Q: The target is a DUF1871 domain-containing protein from Bacteroidota: MNSIIEKINCILALWNPIGVPQEIAMDEYKDYGSELFKYIDNPDLLMNCLEDILINKLELEYDLTNEIHLQDLKDVRDNIIQVCKPK

The starting antibody Fv is: VH: EVQLVESGGGLVQPGGSLRLSCVASGFTFSNYRMNWVRQAPGKGLEWLSYIDGDGRDIYYADSVKGRFTISRDNAKNSMYLQMNSLRAEDTAVYYCVRSESDDYDDYDSPYDESWGQGTLVTVSS VL: DIVMTQSPLSLPVTPGEPASISCRSSQSPEKKIIFIVDWYLQKPGQSPQLLIYLVSKRASGVPDRFSGSGSGTDFTLKISRVEAEDVGVYYCMQIRGGKTFGQGTRLEIK

Backbone model:
């Protein structure tokens, strides 16, 4: 697995929106980093990809009109960008 | 077999200059981010600088910014650290480090890290 | 600036007993930083070597008595049974953006 994709998956596991025990979180989120990597140069498309993963693939109750949920997702997007493209 | 060989360390007076070299073998050099890390005698580690595979993305720690210049020559499998305006606190062993691959099309690039033996730089009157 | 703080700085251990090293990151109140931590071991007279990467993954050749865990700002390296070859200085390092080492923990046999 590419080391940059592993870093993205690690960000997802540390964020852990499902709330699984941390010792298994790396396996839970291991399949999403490659799709997110495709959009790393476009923050808006990256955000759409994160929303799709959260709502449609992880099937979580995420409310796009809730400002706390939205900010949480923006913070995750920014962390993903930073591990791929450190300033 | 991955090998990283540092050279160019030695004794220099404060205000002087040195150029460190690292010659790499056993991997596709241009695909990897390369780094300099230093360790003052009896002290901890400090990550100083990195340069990506094509030489375009460069980082410097604040302690060396403006005095040190990282560069690479992919045709020679070599990385360099030009150190100017040296100070006593720059006295350290300097390590060449290969870190992550930055070939984003390579899906089989493992999370691997290799360190050289280090070269000693002493800045003293 | 990100600061990584290790505890303890000196760790004398009887062979065969467990050891635990803590690493805590600074956190900006204005940003939600997700820290990723790697761990290094520097044995006497050697270059540092990667021990644990991405919080909890063992590097190649690292025995399974070494484990890493943590999230948020608090990360831990554990050695389930310390052996004589485990002597050295252990460093945590955050890898988000510029890389920052902790100050090191010297593990010694007592």
């Amino acid at each position: 697995m590419n080391s940059i994709i592993e870093k993205i998956n690690c960000i997802l596991a540390l964020w852990n929106p499902i709330g699984v025990p941390q010792e298994i979180a790396m396996d839970e989120y291991k399949d999403y980093g490659s799709e997110l990597f495709k959009y790393i140069d476009n923050p808006d498309l990256l955000m759409n990809c994160l929303e799709d993963i959260l709502i449609n693939k992880l099937e979580l109750e995420y409310d796009l009109t809730n400002e706390i949920h939205l900010q949480d997702l923006k913070d995750v997007r920014d962390n993903i960008i930073q591990v791929c493209k450190p300033k | 077999e991955v090998q990283l060989v540092e050279s160019g360390g030695g004794l220099v007076q404060p205000g002087g200059s040195l150029r460190l070299s690292c010659v790499a073998s056993g991997f596709t050099f241009s695909n990897y981010r390369m780094n300099w890390v230093r360790q003052a005698p009896g002290k901890g580690l400090e990550w100083l600088s990195y340069i990506d595979g094509d030489g375009r993305d460069i980082y410097y720690a604040d302690s060396v910014k403006g005095r040190f210049t990282i560069s690479r020559d992919n045709a020679k499998n070599s990385m360099y650290l030009q150190m100017n305006s040296l100070r006593a606190e720059d006295t350290a062993v300097y390590y060449c480090v290969r870190s992550e691959s930055d070939d984003y099309d390579d899906y089989d690039s493992p999370y691997d890290e290799s360190w050289g033996q280090g070269t000693l730089v002493t800045v003293s009157s | 600036d990100i600061v990584m703080t290790q505890s303890p700085l000196s760790l004398p251990v009887t062979p065969g007993e467990p050891a635990s090293i803590s690493c805590r990151s600074s956190q900006s109140p204005e940003k939600k930083i997700i820290f990723i931590v790697d761990w290094y071991l520097q044995k006497p007279g050697q270059s540092p070597q990667l021990l644990i990467y991405l919080v909890s993954k063992r590097a190649s050749g690292v025995p399974d008595r070494f484990s890493g865990s943590g999230s948020g700002t608090d990360f831990t390296l554990k050695i389930s049974r310390v052996e004589a070859e485990d002597v050295g200085v252990y460093y945590c390092m955050q890898i988000r953006g510029g890389k920052t080492f902790g100050q090191g923990t010297r593990l010694e046999i007592k």

How does it sit?

A: Numbering runs sequentially along the heavy chain (HC) and light chain (LC). HC CDR3 covers the target's N-terminus and Phe37, while HC CDR2 meets target Pro86. The LC loops lie against helical target residues, including Cys10, Ile11, Leu14 and Asn79. All structures and outcomes here are computed predictions, and real binding may differ.

Q: What comes of HC p.Ser101Gly and p.Tyr107Phe with LC p.Ile34Val and p.Ser56Thr?

A: LC Ile34 packs against target Ile11, Leu14 and Asn79; the others only graze the target. Predicted affinity is far lower. No reliable pose emerges, and no single mutation can be blamed.

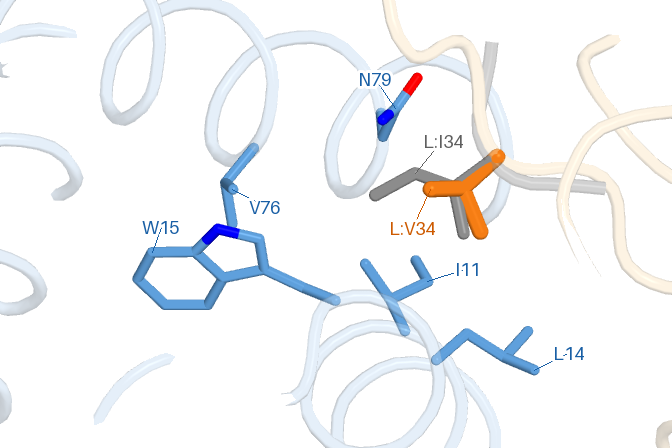
LC p.Ile34Val near target Ile11, Leu14 and Asn79, with the old side chain gray, the new orange and the target blue. Dashes in these pictures mark polar contacts in a single prediction; some don't hold up in repeat predictions, and the text doesn't count them.

Q: And HC p.Tyr104Pro?

A: This CDR3 tyrosine rests on target Phe37. Predicted affinity is higher, making this the reference, the design to beat. Proline keeps that contact, so contacts don't explain the gain; perhaps the loop sits better without the bulky ring.

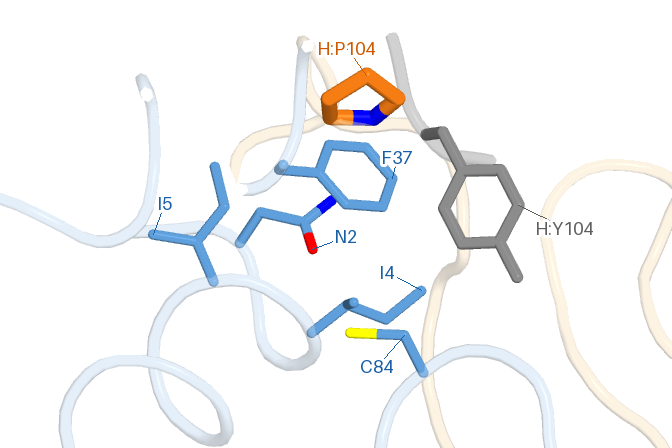
HC p.Tyr104Pro near target Ile4 and Phe37.

Q: What about HC p.Asp57Trp?

A: The CDR2 aspartate brushes target Lys85. Predicted affinity is much lower. Tryptophan leans on target Lys87, while HC Tyr111 loses target Ser3. An acid probably suits this lysine-rich tail better.

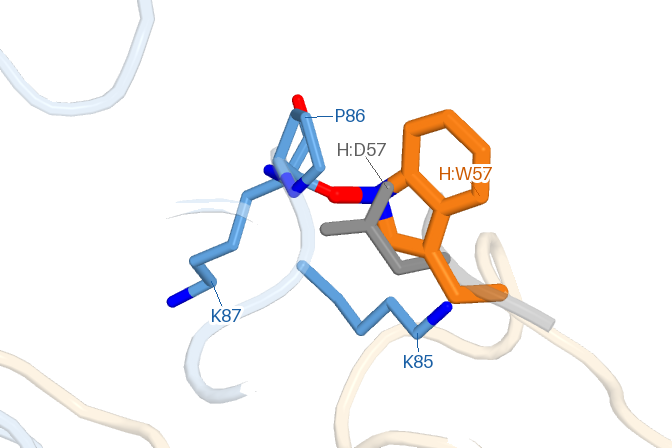
HC p.Asp57Trp beside target Lys85, Pro86 and Lys87.

Q: And LC p.Ile34Lys?

A: This CDR1 isoleucine nestles among target Ile11, Leu14, Trp15 and Asn79, with a backbone hydrogen bond to Asn79. The mutant has far lower predicted affinity and no dependable pose. Burying a charge in this hydrophobic patch is probably costly.

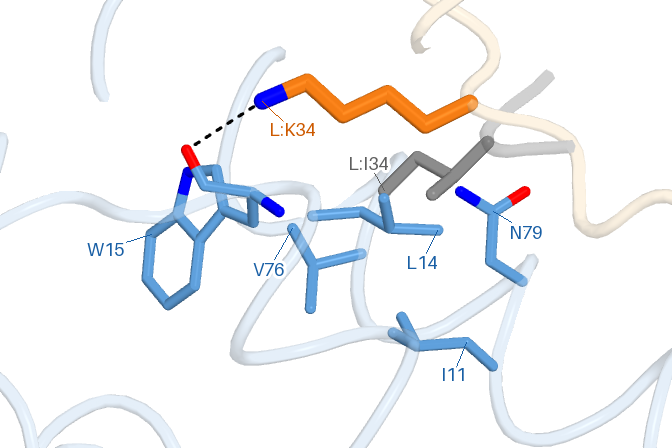
LC p.Ile34Lys among target Ile11, Leu14, Trp15 and Asn79.

Q: How do HC p.Glu100Asp and p.Tyr107Glu fare?

A: HC Glu100 forms a salt bridge with target Lys7, and HC Tyr107 skims target Met1. Predicted affinity is higher, and the pair joins the reference. HC Asp100 keeps the bridge, hydrogen-bonds to target Ser3 and touches Ile4; HC Glu107 has no stable contact. The shorter acid may draw the loop closer, though neither mutation is isolated.

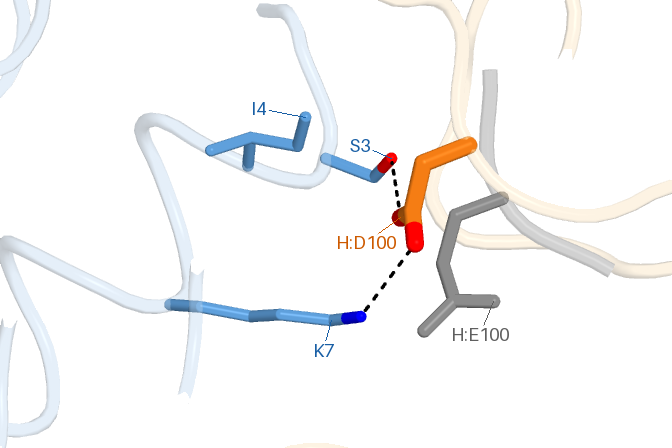
HC p.Glu100Asp with target Ser3, Ile4 and Lys7.

Q: What does LC p.Ile33Leu do?

A: The isoleucine hardly reaches target Asn79. Predicted affinity comes out lower. Leucine is equally peripheral, but HC hydrogen bonds to target Asn2, Ser3 and Pro86 are lost or rearranged, suggesting an indirect shift.

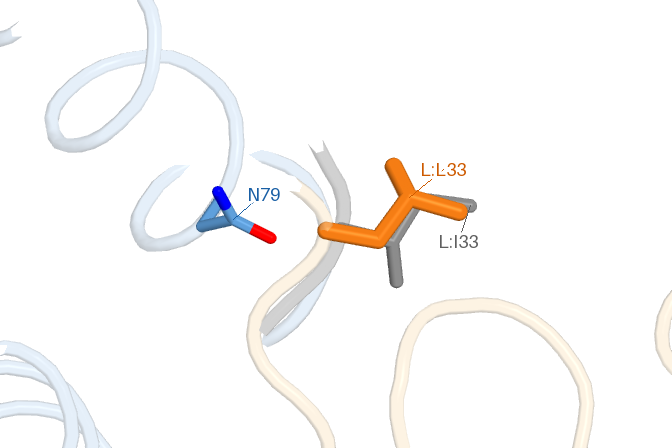
LC p.Ile33Leu beside target Asn79.

Q: And HC p.Asn31Ser with LC p.Ile95Leu?

A: HC Asn31 has no lasting target contact; LC Ile95, in CDR3, touches target Lys7. Predicted affinity is about the same, so the reference stays. The serine makes no steady contact either. Leucine adds target Val83 while LC Ile34 loses target Ile11, possibly an even trade.

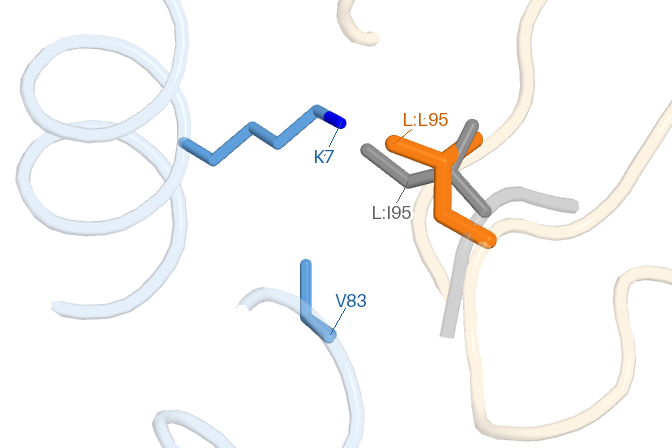
LC p.Ile95Leu with target Lys7 and Val83.

Q: What about HC p.Tyr59Gln and p.Tyr111His?

A: These tyrosines lie against target Lys87 and target Ser3 and Lys7, respectively. Together the mutations give lower predicted affinity. Glutamine touches target Pro86 and Lys87; histidine hydrogen-bonds to target Glu6 but leaves Lys7. HC Asp57 also loses a salt bridge to target Lys85. Broad aromatic rings may support the lysines better.

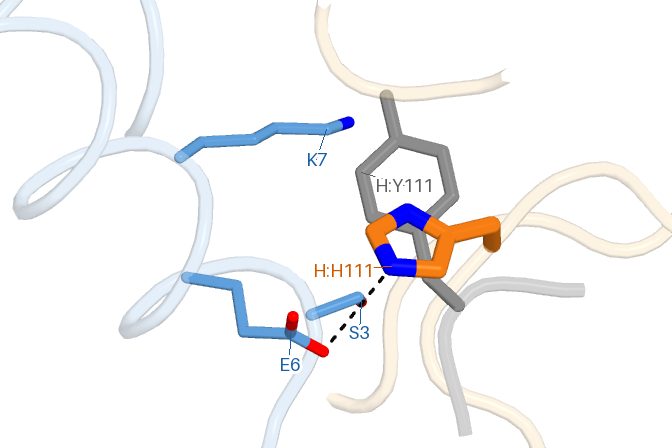
HC p.Tyr111His with target Ser3, Glu6 and Lys7.

Q: And LC p.Ile95Leu alone?

A: The reference's isoleucine still touches target Lys7. Predicted affinity barely moves, and the mutation is set aside. Leucine switches to target Val83, and LC Ile34 again loses target Ile11, so the changes appear to cancel.

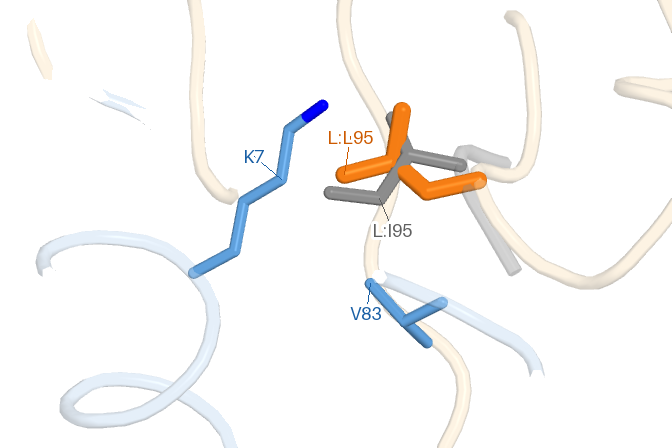
LC p.Ile95Leu near target Lys7 and Val83.

Q: What follows from HC p.Arg33Phe and p.Ser101Lys?

A: HC Arg33 hydrogen-bonds to the backbone of target Cys84, and HC Ser101 uses its backbone to bond target Asn2. Predicted affinity is far lower. Neither replacement holds a contact, and HC CDR2 loses bonds to target Lys85 and Pro86. Phenylalanine cannot donate arginine's hydrogen bond, which may matter, but either mutation could be responsible.

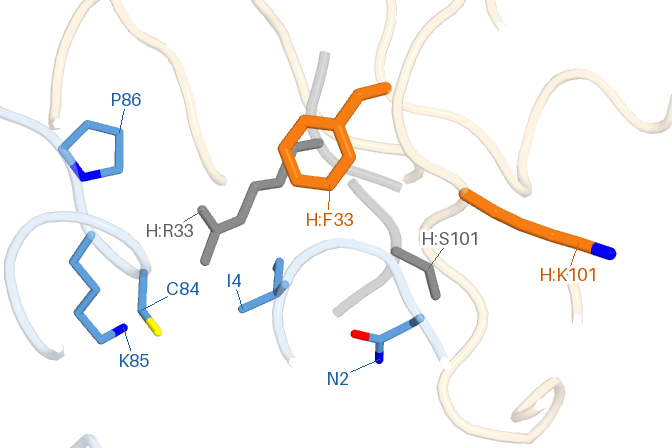
HC p.Ser101Lys and p.Arg33Phe with target Asn2, Cys84 and Lys85.

Q: And HC p.Ser109Asp with LC p.Ile36Val, p.Ile95Leu and p.Arg96Tyr?

A: HC Ser109 pairs backbones with target Ser3. LC Ile36 contacts target Cys10, Ile11 and Leu14; LC Ile95, target Lys7; and LC Arg96, target Gln82 and Asn79, hydrogen-bonding to the latter. Predicted affinity is higher, and all four enter the reference.

HC Asp109 adds hydrogen bonds to target Met1 and Ser3. Valine keeps only target Cys10, leucine meets Val83, and tyrosine covers Asn79 and Gln82. Salt bridges form from HC Asp52 to target Lys85 and LC Lys32 to target Asp72. Firmer N-terminal bonding may help, but the credit cannot be divided.

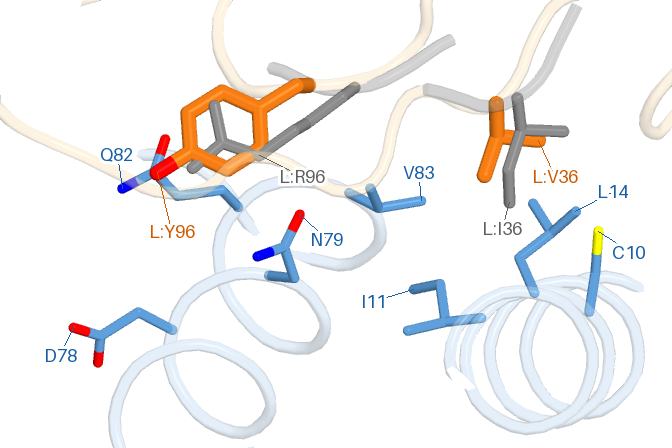
LC p.Arg96Tyr and p.Ile36Val with target Cys10, Asn79 and Gln82.

Q: What about HC p.Ser101Tyr?

A: The serine now lightly touches target Asn2, Ser3, Ile4 and Phe37. Predicted affinity is essentially unchanged, leaving the reference in place. Tyrosine's backbone bonds to target Asn2, perhaps offsetting backbone bonds that HC Asp109 loses.

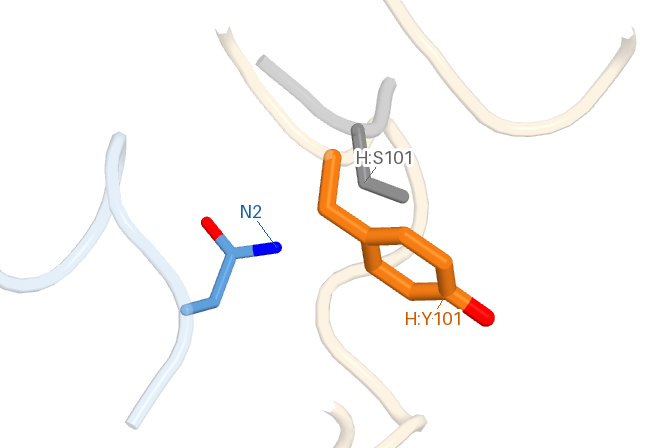
HC p.Ser101Tyr beside target Asn2.

Q: And HC p.Asp57Gln and p.Asp103Glu with LC p.Tyr53Phe and p.Gly97Val?

A: HC Asp57 bridges target Lys85 and Lys87, and LC Tyr53 grazes target Glu6. HC Asp103 and LC Gly97 make backbone bonds to target Asn2 and Gln82, respectively. The set has lower predicted affinity. Both backbone bonds survive, but phenylalanine loses contact, glutamine forms no salt bridges, and HC Asp52 loses its own. Lost charge pairing is a plausible cause, though not isolated.

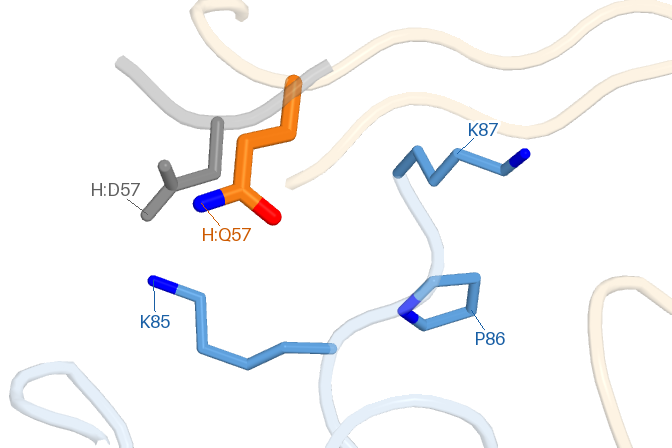
HC p.Asp57Gln with target Lys85, Pro86 and Lys87.

Q: How about HC p.Pro104Asp with LC p.Tyr96His?

A: The proline sits on target Phe37, the tyrosine on target Asn79 and Gln82. Predicted affinity holds about level, and neither is kept. Aspartate leaves Phe37, and HC CDR3 sheds backbone bonds to the target's N-terminus. Histidine retains the packing and hydrogen-bonds to Asn79, possibly compensating.

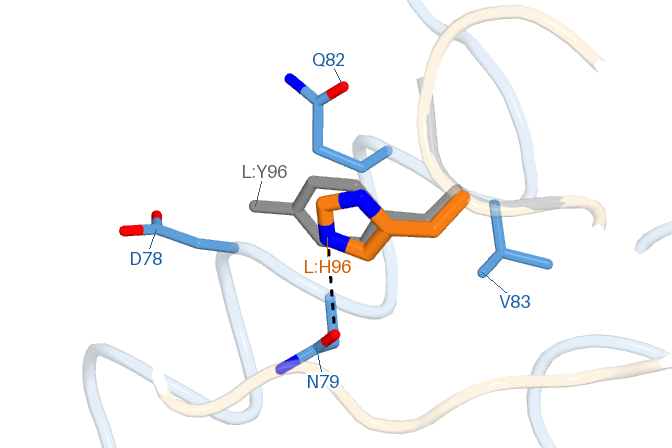
LC p.Tyr96His with target Asn79 and Gln82.

Q: And HC p.Ser101Thr?

A: The serine only skims the target's N-terminus and Phe37. Predicted affinity is similar, so the reference stands. Threonine makes the same light contacts, its extra methyl apparently adding little.

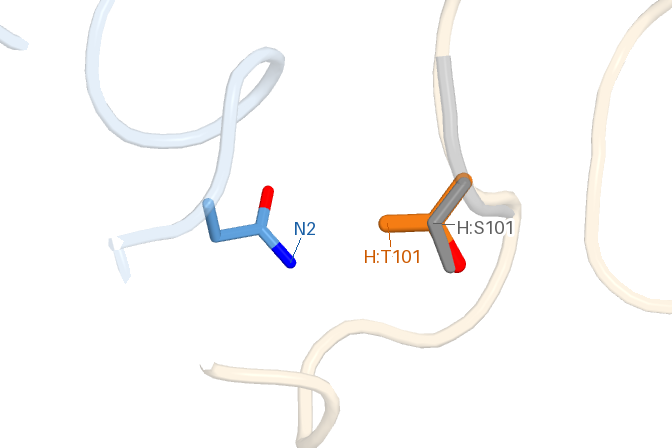
HC p.Ser101Thr near target Asn2.

Q: What of HC p.Asp54Ser with LC p.Lys99Tyr?

A: HC Asp54 has no persistent contact, and LC Lys99 lies near the like-charged target Lys7. Predicted affinity stays roughly the same, and neither is adopted. The serine remains unengaged. Tyrosine hydrogen-bonds to Lys7, but HC Asp52 loses its bridge to target Lys85, perhaps cancelling the benefit.

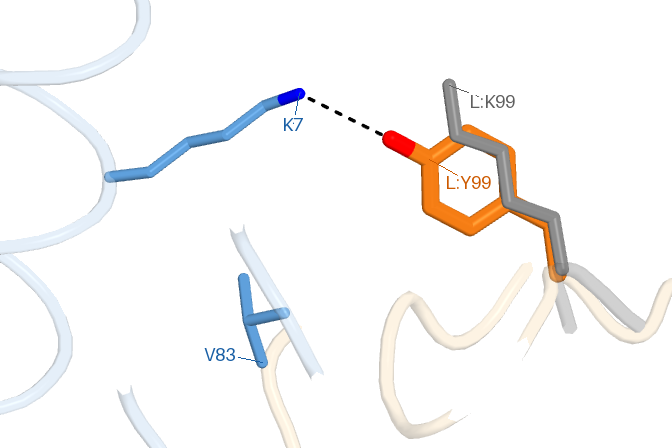
LC p.Lys99Tyr with target Lys7 and Val83.

Q: Which design is best overall?

A: The one carrying HC p.Glu100Asp, p.Tyr104Pro, p.Tyr107Glu and p.Ser109Asp with LC p.Ile36Val, p.Ile95Leu and p.Arg96Tyr. Its interface is confidently modelled, and its predicted affinity is far higher than the starting design's.

Its sequence is: VH: EVQLVESGGGLVQPGGSLRLSCVASGFTFSNYRMNWVRQAPGKGLEWLSYIDGDGRDIYYADSVKGRFTISRDNAKNSMYLQMNSLRAEDTAVYYCVRSDSDDPDDEDDPYDESWGQGTLVTVSS VL: DIVMTQSPLSLPVTPGEPASISCRSSQSPEKKIIFVVDWYLQKPGQSPQLLIYLVSKRASGVPDRFSGSGSGTDFTLKISRVEAEDVGVYYCMQLYGGKTFGQGTRLEIK

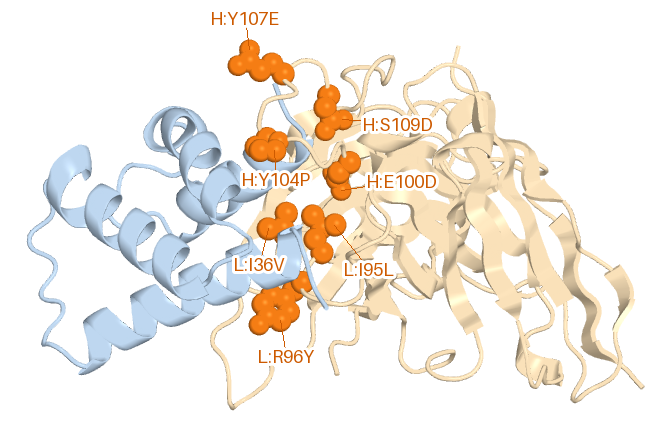
The final complex, target pale blue and binder pale orange, with side chains that differ from the start as orange spheres.

Q: What does this target want from a binder?

A: The predictions favor acids facing its lysines: HC Asp100 at target Lys7, and HC Asp52 and Asp57 at target Lys85 and Lys87. They also favor hydrogen bonds along its N-terminus, as HC Asp109 provides, proline over tyrosine at HC 104, and hydrophobic LC Ile34 against target Leu14 and Trp15. With less certainty, they support keeping HC Arg33, Tyr59 and Tyr111. HC 101 tolerates serine, threonine or tyrosine. They disfavor lysine at LC 34, leucine at LC 33, and replacing the acid at HC 57 with a neutral or bulky side chain.